A site that mixes exposed strands, a charged helix and an acidic loop requires a binder to cover nonpolar side chains while satisfying nearby charges and backbone groups. Here that site lay on a POTRA domain of Arabidopsis thaliana chloroplast outer envelope protein 80, and the binder was an antibody Fv.

Target sequence: AEVNNISIRFLDRKTGEPTKGKTSPETILRQLTTKKGQVYSMLQGKRDVDTVLAMGIMEDVSIIPQPAGDSGKVDLIMNCVER

Starting Fv: VH: EVQLVQSGAEVKKPGESLKISCKGSGYTFKSFSIGWVRQMPGKGLEWMGIIYLENSYTRYSPSFQGQVTISADKSITTAYLQWSSLKASDTAMYYCARIVNLPYGRYDYWGQGTLVTVSS VL: DIVMTQTPLSSPVTLGQPASISCRSSQSLEISSRSSALSWLQQRPGQPPRLLIYKASNRASGVPDRFSGSGAGTDFTLKISRVEAEDVGVYYCMQGVQLPATFGGGTKVEIK

All structures and binding outcomes were predictions, unsupported by experimental measurement. Numbering is sequential along each chain, and residues without a VH or VL prefix belong to the target. Each mutant was built on and compared with the baseline, the best design up to that point.

## Mutant 1

VH T28D came out behind in the prediction. VH Thr28, in CDR-H1, had hydrogen-bonded to Glu17 through both side chain and backbone. The mutant could not be placed reliably, but repulsion between neighbouring carboxylates was a plausible cause.

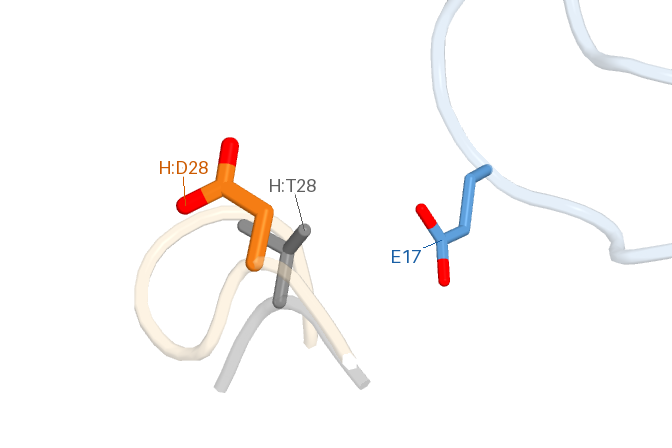
VH T28D beside Glu17, with the old side chain gray, the new one orange and the target blue. Here and below, any dashes link polar atoms that lie close in one sampled model; a bond that most other predictions lack is treated as absent in the text.

## Mutant 2

VL S32M was predicted to be deleterious. VL Ser32, in CDR-L1, had rested against Val49 on the helix. Methionine may have been too long for that space, although no dependable model of the complex emerged.

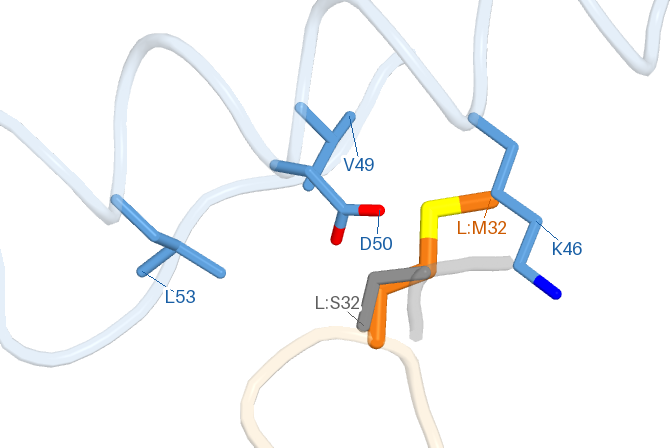
VL S32M with Lys46, Val49, Asp50 and Leu53.

## Mutant 3

The VH Y104R mutant was expected to be a weaker binder. VH Tyr104, in CDR-H3, had lain along Ile63, Ile64 and Pro65 and hydrogen-bonded to the Ile63 backbone. Arginine's placement was uncertain, but its charge probably suited this nonpolar stretch less than a ring did.

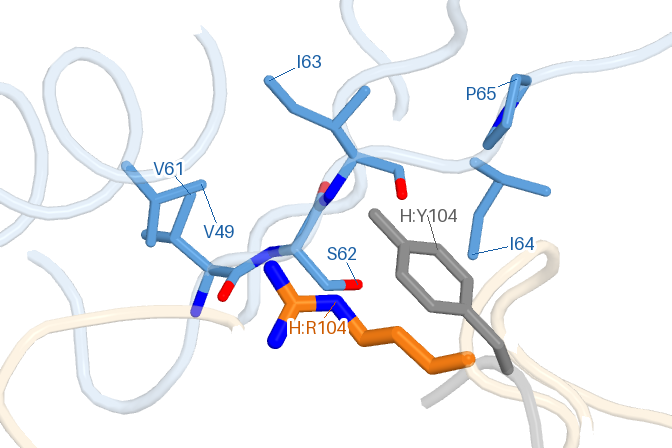
VH Y104R overlaid on the baseline pose, near Ile63, Ile64 and Pro65.

## Mutant 4

VH Y57H + VL R34F + VL K55R finished behind in the prediction. In the baseline, VH Tyr57 touched Pro67 and hydrogen-bonded to the Gly69 backbone, VL Arg34 contacted Leu53, and VL Lys55 formed a salt bridge with Asp60. The mutant's binding geometry was unresolved, and no single substitution could be blamed.

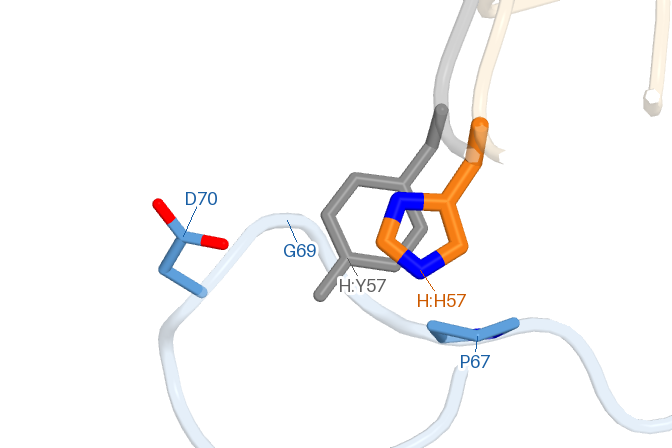
VH Y57H with Pro67, Gly69 and Asp70.

## Mutant 5

Weaker binding was expected from VH Y57F + VH Y104R. Phenylalanine lacked the hydroxyl that presumably bonded to Gly69, and arginine again replaced the ring beside Ile63. No trustworthy pose resulted. Because VH Y104R was unfavorable alone, the effect of phenylalanine remained unknown.

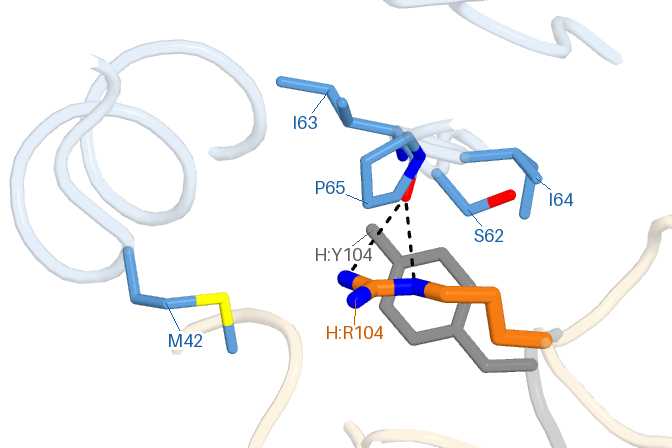
VH Y104R with Met42 and Ser62 through Pro65.

## Mutant 6

VH Y27H was predicted to be deleterious. Both tyrosine and histidine only grazed Glu17 from this CDR-H1 position, so the contacts did not explain the result.

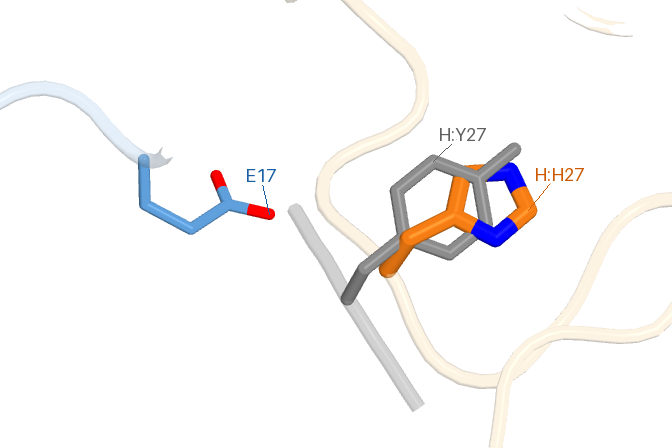
VH Y27H near Glu17.

## Mutant 7

VH T28I + VH N101T came out far behind in the prediction. Isoleucine removed the hydroxyl that had bonded to Glu17. In CDR-H3, branched threonine may have disturbed the hydrogen bond from the VH Asn101 backbone to Asn79. Neither explanation could be checked without a credible mutant structure.

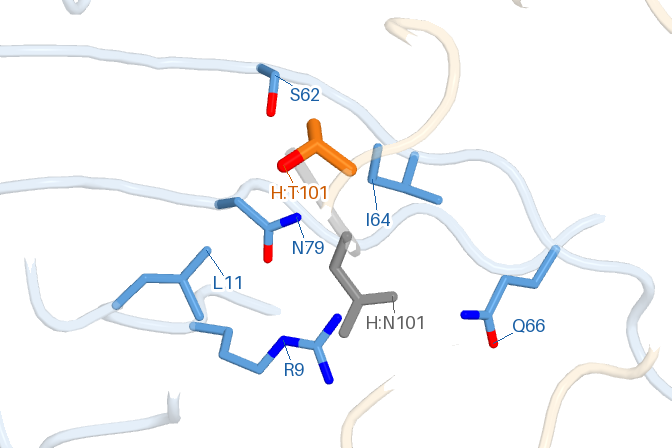
VH N101T among Arg9, Leu11, Ser62 and Asn79.

## Mutant 8

VH L102E + VH Y104K was expected to yield a weaker binder. VH Leu102 had packed against Leu11 and Asn79, and VH Tyr104 against Ile63 through Pro65. The new contacts were undetermined, but burying charges on these largely nonpolar strand surfaces was probably costly.

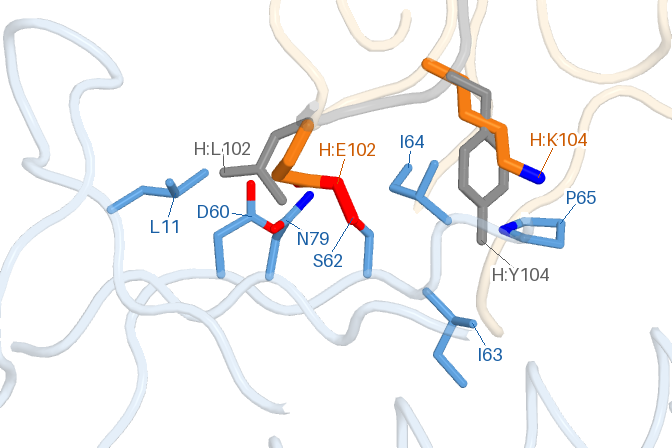
VH L102E + VH Y104K with Leu11, Asp60, Ile63, Pro65 and Asn79.

## Mutant 9

The prediction put VH F32T + VH R59M behind the baseline. VH Phe32 had covered Gly16 and Glu17, while VH Arg59 lay against Pro67. The mutant had no well-defined pose, and disruption at either site could have contributed.

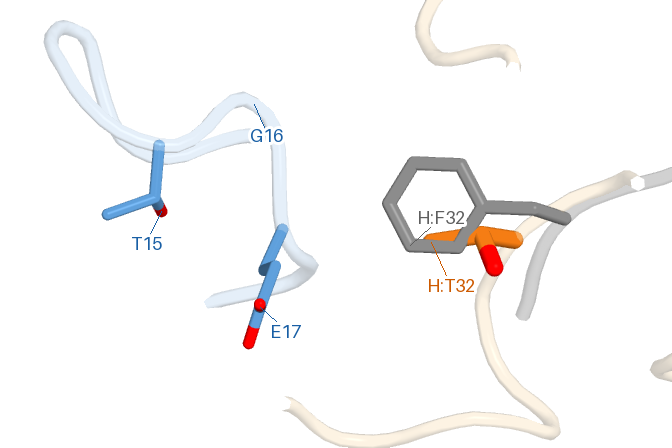
VH F32T with Thr15, Gly16 and Glu17.

## Mutant 10

Together, VH F32S + VL R34Y were predicted to be deleterious. VH Ser32 made no lasting contact, and VL Tyr34 merely brushed Asp50 where arginine had packed against Leu53. VH Tyr104 traded Pro65 for Ser62. A new salt bridge from VH Arg98 to Glu17 and a hydrogen bond from the VH Ser31 backbone to Arg9 apparently did not repay the lost packing.

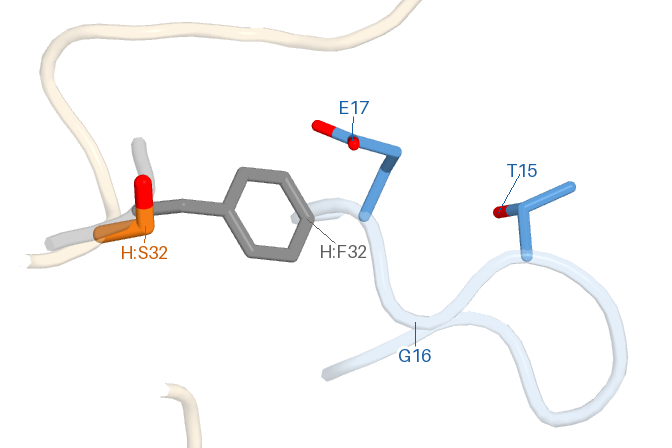
VH F32S with Thr15, Gly16 and Glu17.

## Mutant 11

VL S32T + VL V97W came out behind in the prediction. The original residues had contacted Val49 and Met42, respectively, whereas VL Thr32 scarcely reached Leu53 and VL Trp97 found no consistent partner. The Fv shifted, gaining CDR-H3 hydrogen bonds to Asp60, Arg13 and Lys14 but losing CDR-H2 packing on Pro67 and Gly69. The added bulk may have fitted poorly against the helix.

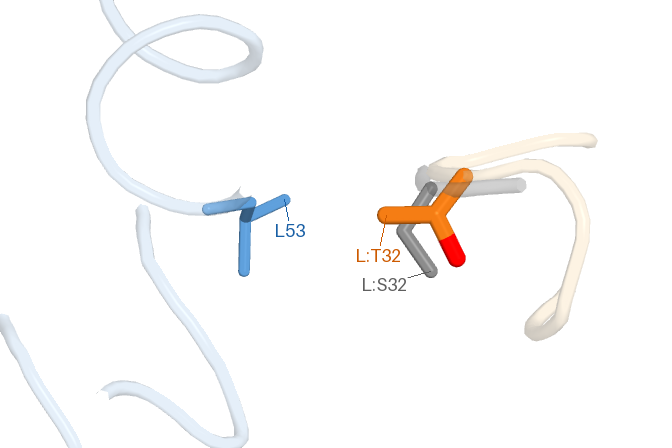
VL S32T near Leu53, with the old binder overlaid on the new pose.

## Mutant 12

A much weaker binder was expected from VH L102P + VH P103G + VL S35G. Of the replaced residues, only VH Leu102 had made steady contact, with Leu11 and Asn79. Losing that side chain or reshaping the loops could have been responsible, but the complex was not modelled with confidence.

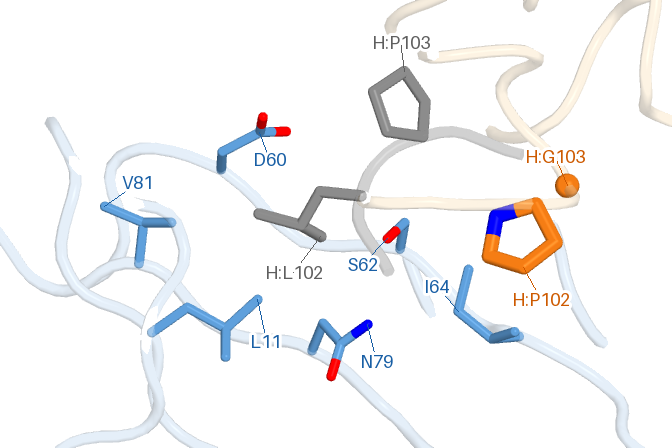
VH L102P + VH P103G overlaid on the baseline pose, near Leu11, Ser62, Ile64 and Asn79.

## Mutant 13

VH Y57G + VH P103G came out ahead in the prediction and became the baseline. VH Gly57 gave up the tyrosine's hold on Gly69 and only skimmed Pro67, while nearby VH Asn55 gained a hydrogen bond to the Pro67 backbone. VH Gly103 lightly touched Ile64, where proline had made no steady contact, and VH Tyr104 packing moved from Ile63 and Pro65 to Ser62. Small, flexible glycines may have let the loops settle differently, although neither was tested alone.

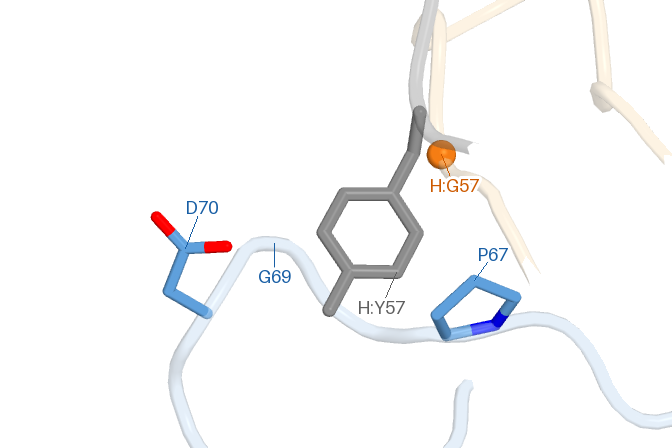
VH Y57G with Pro67, Gly69 and Asp70.

## Mutant 14

VH K30T + VH V100A + VL L99Y was predicted to be beneficial and was carried forward. None of the new residues contacted the target consistently, and the marginal contact of VH Val100 with Gly16 disappeared. However, adjacent VH Asn101 gained hydrogen bonds to Arg9 and the Gly16 backbone and packed against Leu11. The smaller alanine may have made room for this, but its contribution was not isolated.

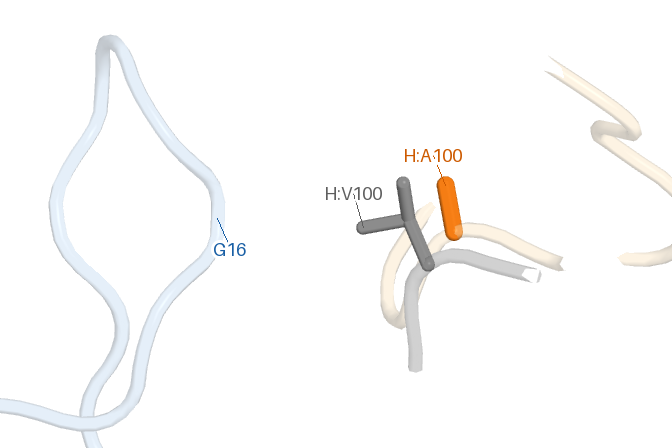
VH V100A near Gly16.

## Mutant 15

VH N101P fell behind in the prediction. Proline kept the Leu11 packing and the backbone hydrogen bonds to Ser62 and Asn79, but had no side-chain amide to offer Arg9 or Gly16. Loss of those bonds probably mattered. VH Tyr104 also lost packing against Ile63, which had reappeared in the baseline.

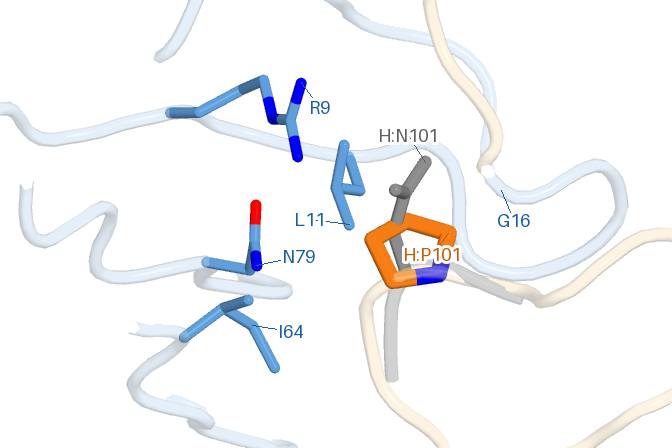
VH N101P with Arg9, Leu11, Gly16 and Asn79.

## Mutant 16

The VH L102I mutant was expected to be a stronger binder and was retained. Isoleucine preserved leucine's contacts with Leu11, Asp60, Val61, Asn79 and Val81 and added Ser62, to which the VH Gly103 backbone now hydrogen-bonded. Branching closer to the backbone seemed to improve the fit without sacrificing hydrophobicity.

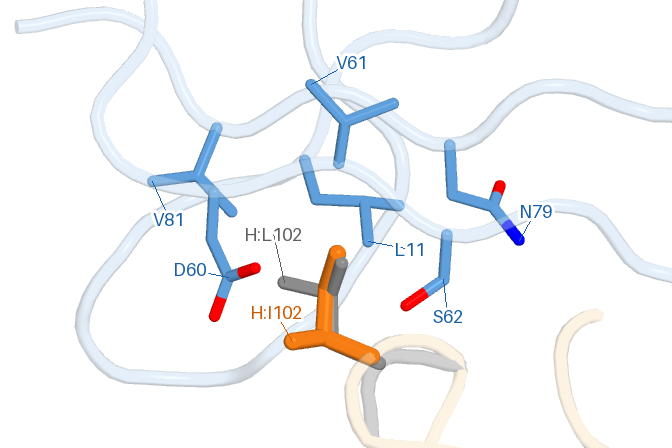
VH L102I with Leu11, Asp60, Val61, Ser62, Asn79 and Val81.

## Final design and site preferences

Mutant 16 was the best design overall and came out far ahead of the start in the prediction. It carried VH K30T + Y57G + V100A + L102I + P103G and VL L99Y.

Final Fv: VH: EVQLVQSGAEVKKPGESLKISCKGSGYTFTSFSIGWVRQMPGKGLEWMGIIYLENSGTRYSPSFQGQVTISADKSITTAYLQWSSLKASDTAMYYCARIANIGYGRYDYWGQGTLVTVSS VL: DIVMTQTPLSSPVTLGQPASISCRSSQSLEISSRSSALSWLQQRPGQPPRLLIYKASNRASGVPDRFSGSGAGTDFTLKISRVEAEDVGVYYCMQGVQYPATFGGGTKVEIK

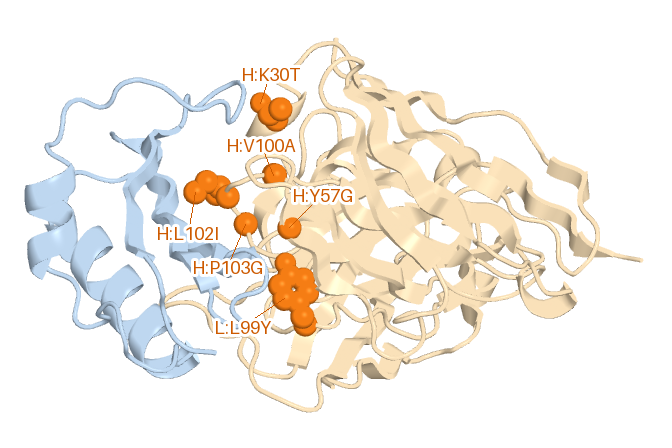
The final complex, with the target pale blue, the binder pale orange and side chains that differ from the start as orange spheres.

The predictions favored a CDR-H3 fitted closely to the strands: an amide at VH Asn101 for Arg9 and Gly16, a branched hydrophobe at VH Ile102 for Leu11 and Val81, and an aromatic hydrogen-bonding residue at VH Tyr104 for Ser62 and Ile63. Small residues at VH positions 57, 100 and 103 were favored, though only in combinations.

Around this core, the preferred model kept the VH Thr28 hydroxyl and VH Phe32 ring at Glu17, with VH Tyr52, VH Asn55 and VH Arg59 around Pro67. Salt bridges joined VH Glu54 to Arg9, VL Glu30 to Lys46 and VL Lys55 to Asp60, and VL Ser33 hydrogen-bonded to Asp50, although none of these pairs was tested individually.

The predictions argued against an acid facing Glu17, histidine at VH position 27, charges on the nonpolar strand surface, proline at VH position 101 and possibly 102, and larger VL side chains against Met42 and Val49.